# Mutating a minibinder against a YgiT-type zinc finger

The target is a YgiT-type zinc finger from Gammaproteobacteria.

Target sequence: MDKVCNFCGNKNFRMKKVQYIYKHNGKYLIVDNVPCEECEYCGEQYFEAQSLKKIEADFNKIYFSGKEPKKKIQIPVEEFMDIESV

Starting binder sequence: GSIKEKIEKFVEKAFKKYRKGFEKRIGKKFDAEEVLEKMKKKAVEKLLEDPDFFDENFPPGAFADDDDPNVVFSREAIDFLFDVLEEVINS

Every structure and outcome here is a computed prediction, not a laboratory measurement.

## F22H/D55W

Binder F22, in helix 1, has no steady target contact, while D55, in helix 3, hydrogen-bonds through its backbone to target K53. Upon F22H/D55W, the complex is predicted to form about as readily as before, so the starting sequence remains the working design.

W55 keeps the bond, as a backbone interaction allows. H22 packs against and hydrogen-bonds to target N6, but binder K24 leaves target C8, perhaps offsetting that addition.

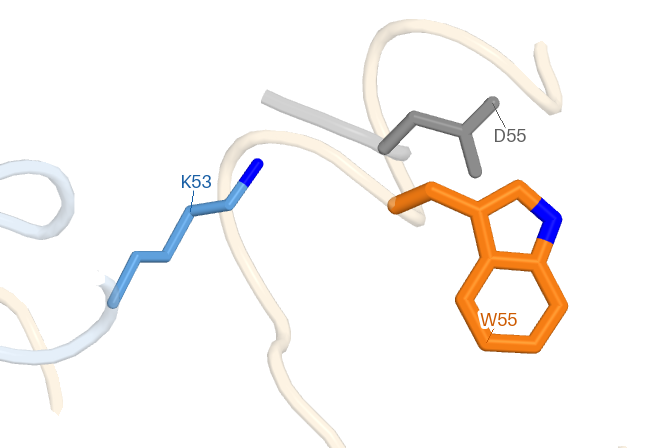
D55W beside target K53, with the old side chain gray, the new one orange and target residues blue. Here and below, any dashes link polar atoms that lie close in one sampled model; some don't hold up in repeat predictions, and the text doesn't count them.

## Y18V/F22A/E76Y

Binder Y18 lies against target N6 and F7 and hydrogen-bonds to target E44; F22 has no regular partner. Binder E76 touches target E48 and A49, bonding to the latter's backbone. The variant is predicted to bind about as strongly as the working design and is not kept.

V18 retains only target F7, and neither A22 nor Y76 makes lasting contact. Binder F82 gains target F7 as K24 loses target C8. The lost interactions seem dispensable here, or else compensated.

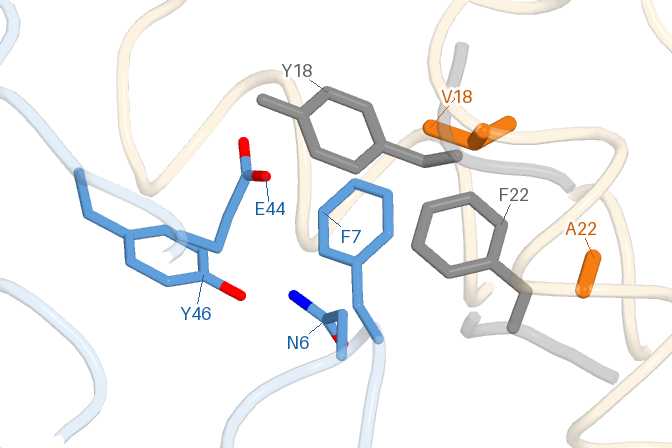
Y18V/F22A with target N6, F7, E44 and Y46.

## S74N/I78A

Binder S74 sits in a loop against target A49, and I78, in helix 4, rests on target N6 and Y46. Introduced into the working design, S74N/I78A produces a predicted loss in binding and is dropped.

The binder can no longer be placed reliably. Asparagine may crowd a tight site, or alanine may remove useful hydrophobic bulk; this candidate cannot separate the two.

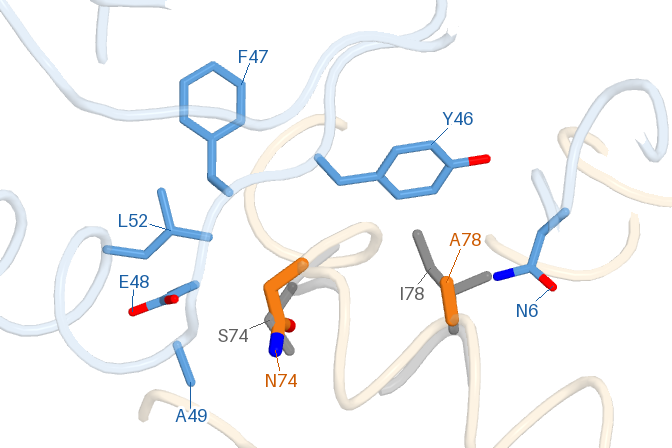
S74N/I78A with target N6, Y46 and A49.

## G21A/F30G

Binder G21, in helix 1, only grazes target N6 and F7, and loop residue F30 makes no consistent contact. The mutant is expected to bind more avidly and becomes the working design.

Binder A21, I78 and F82 now all pack against target F7, and binder R25 hydrogen-bonds to the backbone of target N6. Binder K17 and Y18 release target E44, and Y18 also leaves target N6. Alanine plausibly steadies the helix and offers the aromatic ring a methyl group, although F30G may share the credit.

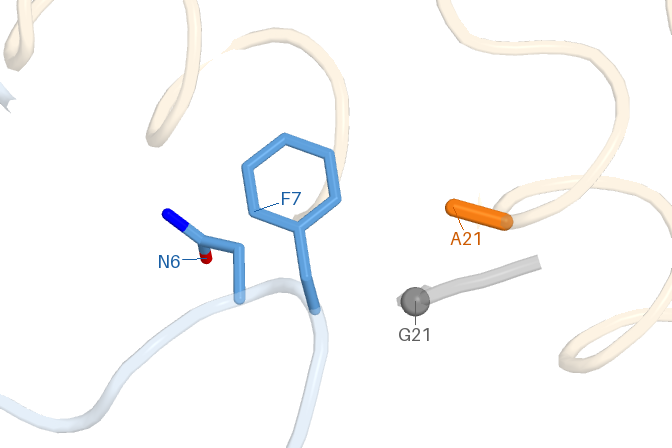
G21A with target N6 and F7.

## E56D/A64S/R75M

Binder E56 makes a backbone hydrogen bond to target K53, and A64 brushes target Y22 and H24. Binder R75, in helix 4, lies on target Y46 and bonds to the backbones of target V4 and F47. With these mutations in place, predicted binding is about the same, and the working design stands.

D56 barely reaches the target and S64 loses touch. M75 keeps the backbone-to-backbone bond and packs against target K3, Y46, F47 and E48, while binder D79 forms a salt bridge with target K3. A long side chain may thus matter more than charge at position 75.

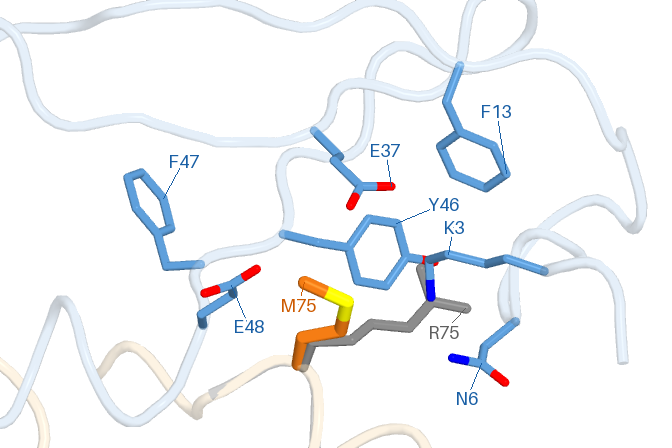
R75M with target K3, Y46, F47 and E48.

## D55N/I78V

Consider binder D55, whose backbone bonds to target K53, and I78, which touches target N6, F7 and Y46. D55N/I78V leaves predicted binding essentially unchanged and is not adopted.

N55 preserves the bond. V78, one carbon smaller, loses target Y46, and binder R75 loses its bond to target V4. Valine still covers target N6 and F7, which may be enough.

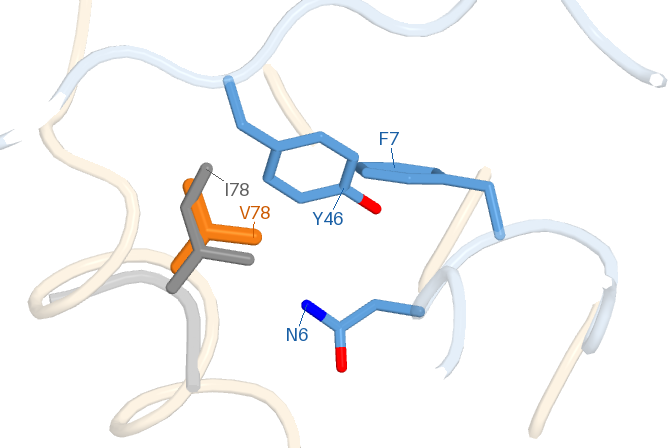
I78V with target N6, F7 and Y46.

## R25Q/E76V/F82Y

Binder R25 and E76 hydrogen-bond to the backbones of target N6 and A49, respectively, while F82, in helix 4, covers target N6 and F7. Upon mutation, the complex is predicted to form less readily, and the candidate is discarded.

Q25 and V76 disengage, and Y82 retains only target N6. Since the E76 contacts were lost earlier without net cost, the shorter reach of glutamine or the added hydroxyl of tyrosine seems the likelier cause.

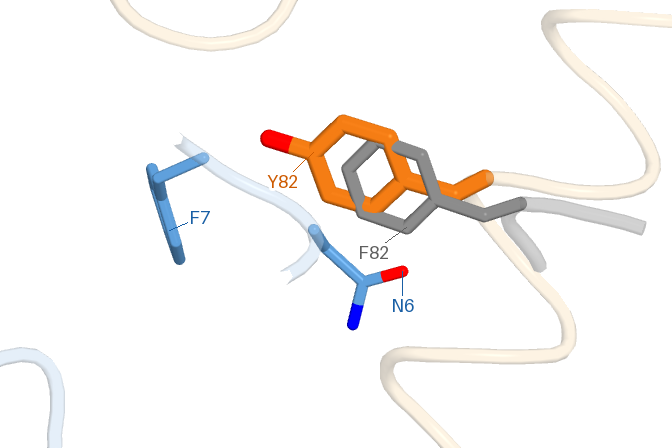
F82Y with target N6 and F7.

## R25Y/D65E/S74T

Binder R25 bonds to the backbone of target N6, loop residue D65 skims target H24 and N25, and S74 abuts target A49. This variant is predicted to bind far less strongly than the working design, which is retained.

No dependable arrangement of the complex emerges. Threonine's branch may not fit at position 74, echoing the asparagine candidate, but removing the arginine could also contribute.

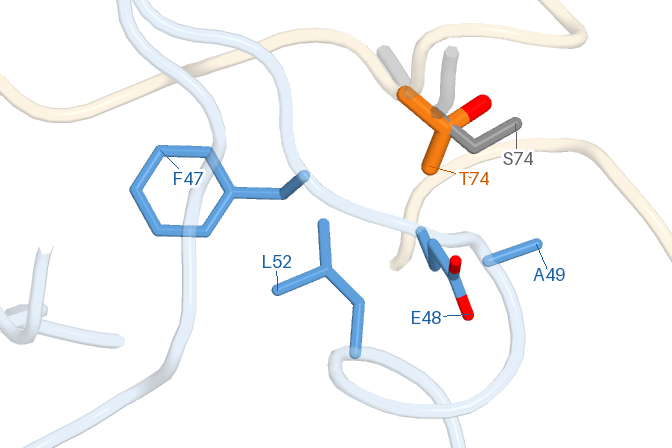
S74T with target F47, E48, A49 and L52.

## V72T/S74A/S91Q

Binder loop residue V72 nestles against target Y20, F47 and L52, S74 meets target A49, and terminal S91 has no stable contact. Together, the mutations produce a predicted gain in binding and are carried forward.

T72 keeps all three packing partners and adds a hydrogen bond to target Y20. A74 still meets target A49, and Q91 stays unengaged. Threonine, which offers a hydroxyl within valine's shape, is the likeliest contributor, though it is not tested alone.

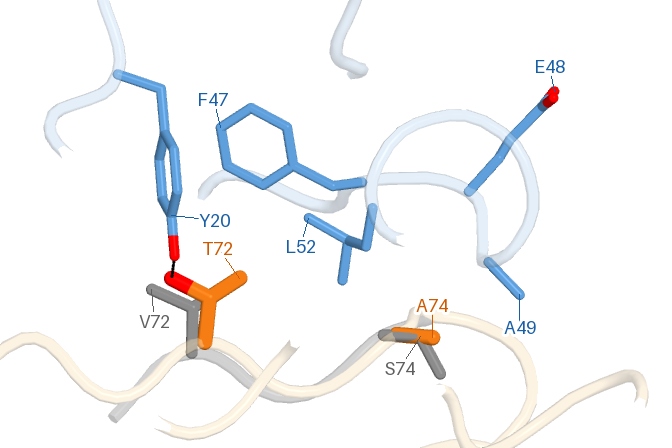
V72T/S74A with target Y20, F47, A49 and L52.

## P59I/P60L/E76R

In a binder loop, P59 rests on target L52 and P60 grazes target E56; binder E76 packs against and bonds to target A49. The mutant is expected to bind less avidly than the working design and is set aside.

I59 shifts to target A49 and K53, L60 brushes target Y22, and R76 finds no steady partner. Replacing two prolines may loosen a loop that benefits from rigidity, although the charge reversal could also matter.

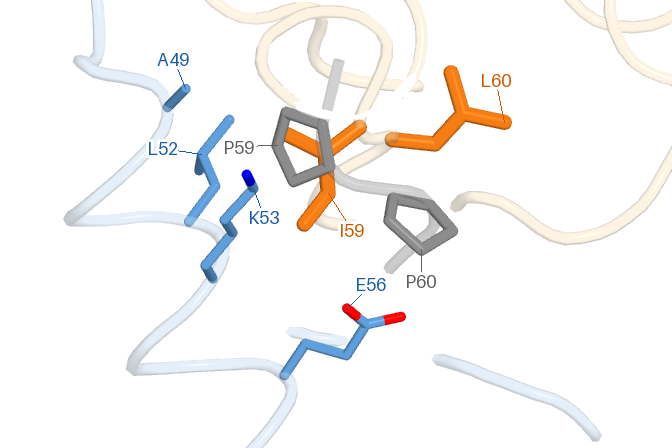
P59I/P60L with target A49, L52, K53 and E56.

## E56F/D68N/F82I

In the current working design, binder E56 lightly touches target A49 and K53, D68 skims target K23, and F82 lies against target N6. With the three mutations in place, the binder is predicted to bind far worse, so none is kept.

F56 packs against target A49 and K53, N68 disengages, and I82 keeps target N6. However, binder A21 loses target F7, binder D79 loses a hydrogen bond to target N6, and binder E76 approaches the like-charged target E48. The new local packing may come at the expense of the wider fit.

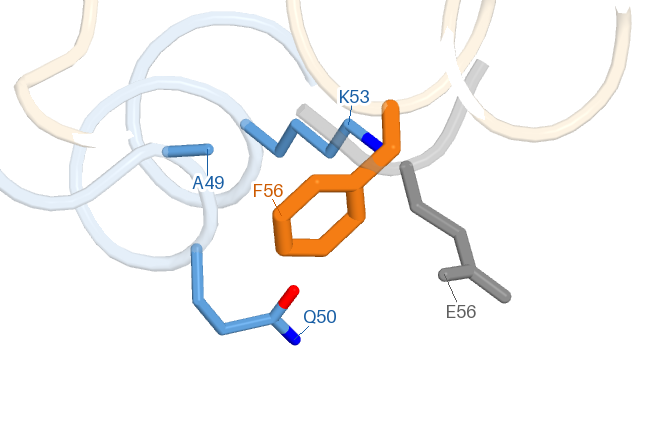
E56F with target A49, Q50 and K53.

## D55Q/D65L/A74I

Here binder D55 has its backbone bond to target K53, D65 forms a salt bridge with target K23, and A74 contacts target A49. D55Q/D65L/A74I severely hurts predicted binding and is rejected.

The binder's placement is too uncertain for contacts to be assigned. Position 55 has tolerated other residues, so suspicion falls on branched bulk at 74 and removal of the salt-bridging charge at 65.

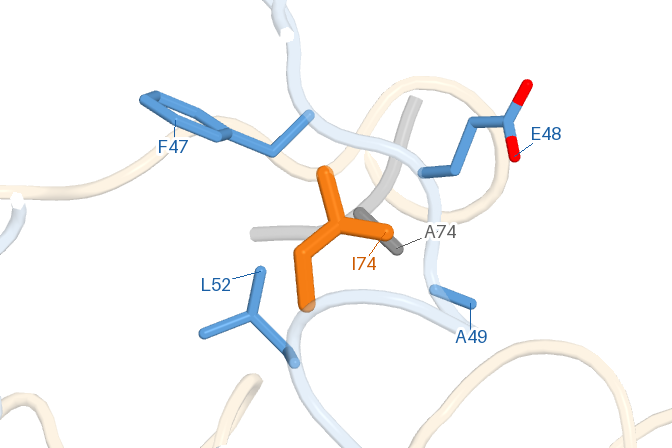
A74I with target F47, E48, A49 and L52.

## F63Y/A74S/E86D

Binder loop residue F63 barely reaches target H24, A74 sits against target A49, and E86, in helix 4, lacks a steady contact. Upon F63Y/A74S/E86D, the complex is predicted to form more readily, making this the working design.

The restored S74 still packs against target A49, and the backbone of binder G61 gains a hydrogen bond to target E56. Neither Y63 nor D86 engages the target consistently, so contacts at the mutated positions do not explain the gain.

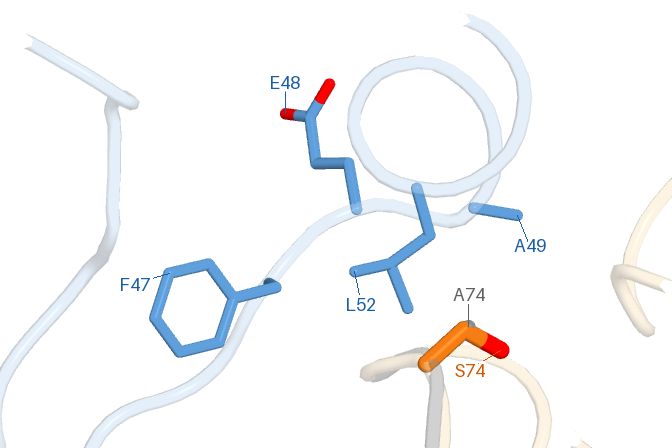
A74S with target F47, E48, A49 and L52.

## P59F/S74F/I78N

Binder P59 now touches target A49, L52 and K53, S74 meets target A49, and I78 spans target N6, F7 and Y46. The variant is predicted to bind far less strongly and is not retained.

It yields no trustworthy bound structure. The aromatic rings may overfill their sites, while polar asparagine probably substitutes poorly for isoleucine against two target rings.

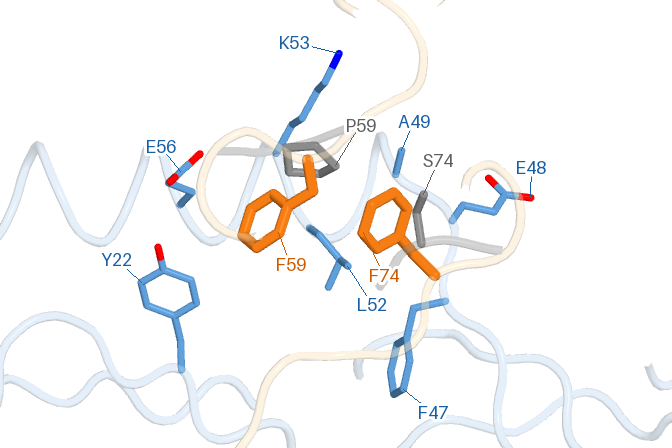
P59F/S74F with target A49, L52 and K53.

## P59S/P60K/F82S

Binder P59 lies across target A49, L52 and K53, P60 brushes target E56, and F82 covers target N6 and F7. Introduced together, these mutations produce a large predicted loss in binding, and the working design stands.

S59 loses steady contact, and K60 only grazes target E56 despite its opposite charge. S82 hydrogen-bonds to target N6, but both it and binder I78 lose target F7, and binder R25 loses its bond. A new hydrogen bond apparently cannot replace so much nonpolar packing.

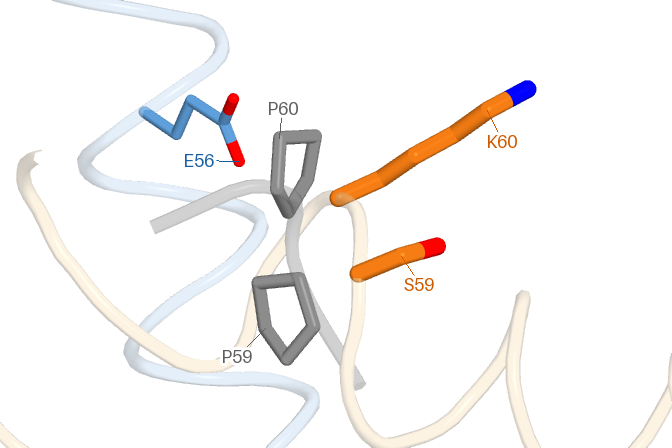
P59S/P60K near target E56, with the old binder laid onto the new pose.

## E56K/N57D

In helix 3, binder E56 bonds through its backbone to target K53, and N57 skims target A49 and K53. The mutant is expected to bind less avidly than the working design and is dropped.

Both new residues touch the target only lightly. Binder P59 loses target A49 and K53, while P60 settles against target E56. Aspartate at binder position 56 gave up the same bond without net cost, so repulsion between the new lysine and target K53, or the altered loop packing, is a likelier explanation.

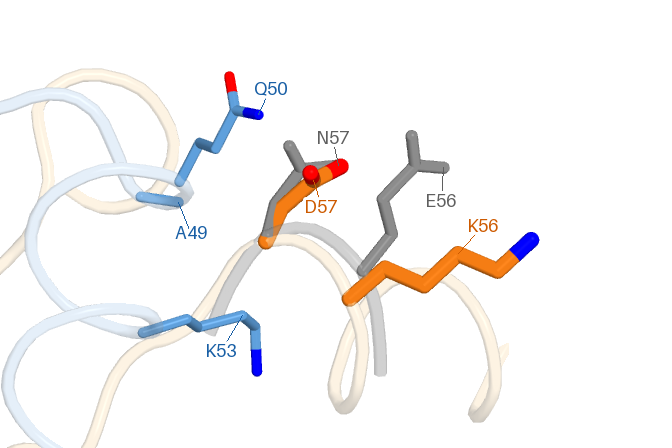
E56K/N57D with target A49, Q50 and K53.

## S74Q/E76Y/F82L

Binder S74 and E76 both contact target A49, the latter bonding to its backbone, and F82 rests on target N6 and F7. With these mutations in place, predicted binding is far worse, and the candidate is discarded.

No reliable placement is found. E76Y was tolerated in an earlier combination, which points toward crowding by glutamine or loss of the aromatic ring at 82.

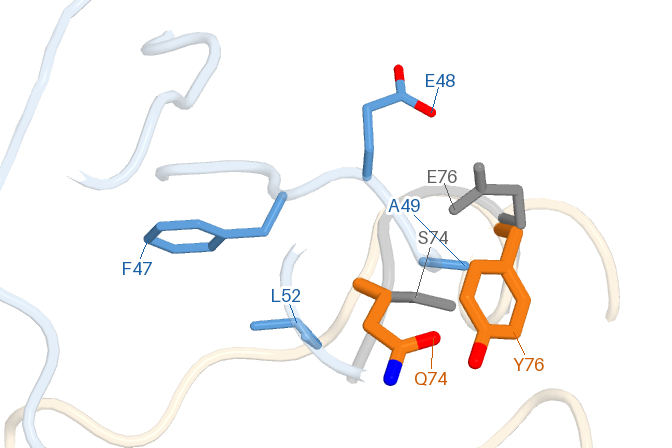
S74Q/E76Y with target F47, E48, A49 and L52.

## Y18E/E56N/N57K

Binder Y18 packs against target F7, binder E56 has its backbone bond to target K53, and N57 grazes target A49 and K53. Y18E/E56N/N57K greatly hurts predicted binding and is not adopted.

E18 keeps target F7 but brings negative charge near target E44. N56 and K57 make only glancing contact, binder P59 loses target K53, and binder G61 loses its bond to target E56. Charge repulsion and a disturbed loop may both contribute.

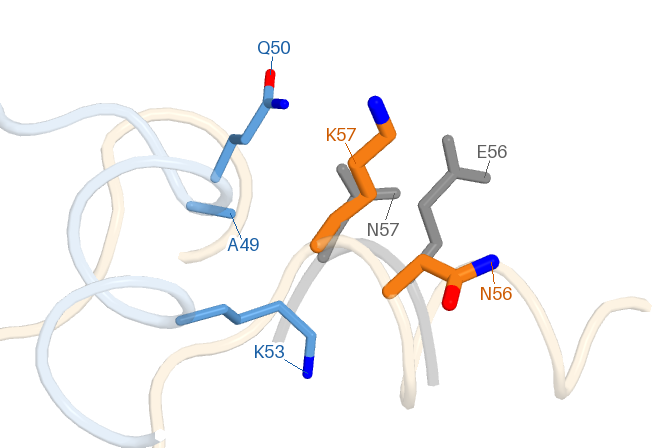
E56N/N57K with target A49, Q50 and K53.

## G21A/F30G/F63Y/V72T/E86D/S91Q

The best design overall carries these mutations, with position 74 back at serine. It is predicted to bind far better than the starting sequence, and its interface is modelled with confidence.

Final binder sequence: GSIKEKIEKFVEKAFKKYRKAFEKRIGKKGDAEEVLEKMKKKAVEKLLEDPDFFDENFPPGAYADDDDPNVTFSREAIDFLFDVLDEVINQ

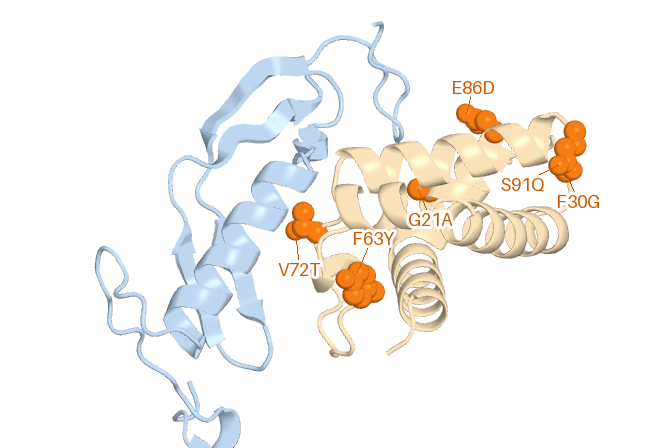
The whole final complex, with the target pale blue, the binder pale orange and side chains that differ from the start as orange spheres.

## What this target wants from a binder

Around target N6, F7 and Y46, the predictions favor nonpolar packing: alanine at binder position 21, isoleucine or valine at 78 and phenylalanine at 82, supported by Y18. Binder R25 and D79 border this patch with hydrogen bonds to target N6.

Along target F47 to L52, they favor a close fit. Binder T72 combines packing with a hydrogen bond to target Y20. Position 74 suits serine or alanine; every candidate with something larger there loses a reliable placement, though each also carries other mutations. Position 75 pairs its backbone with target F47 and accepts a long side chain, either methionine or arginine, which in the final design forms a salt bridge with target E37.

Near target K53 and E56, they favor keeping the binder's P59–P60 loop and the backbone hydrogen bonds from binder positions 55, 56 and 61, with considerable side-chain freedom at 55. Allowing for the mutations having come in groups, the predictions argue against bulk at 74, small polar residues at 59, 78 or 82, replacement of R25, lysine at 56 or 57, and negative charge at 18 beside target E44.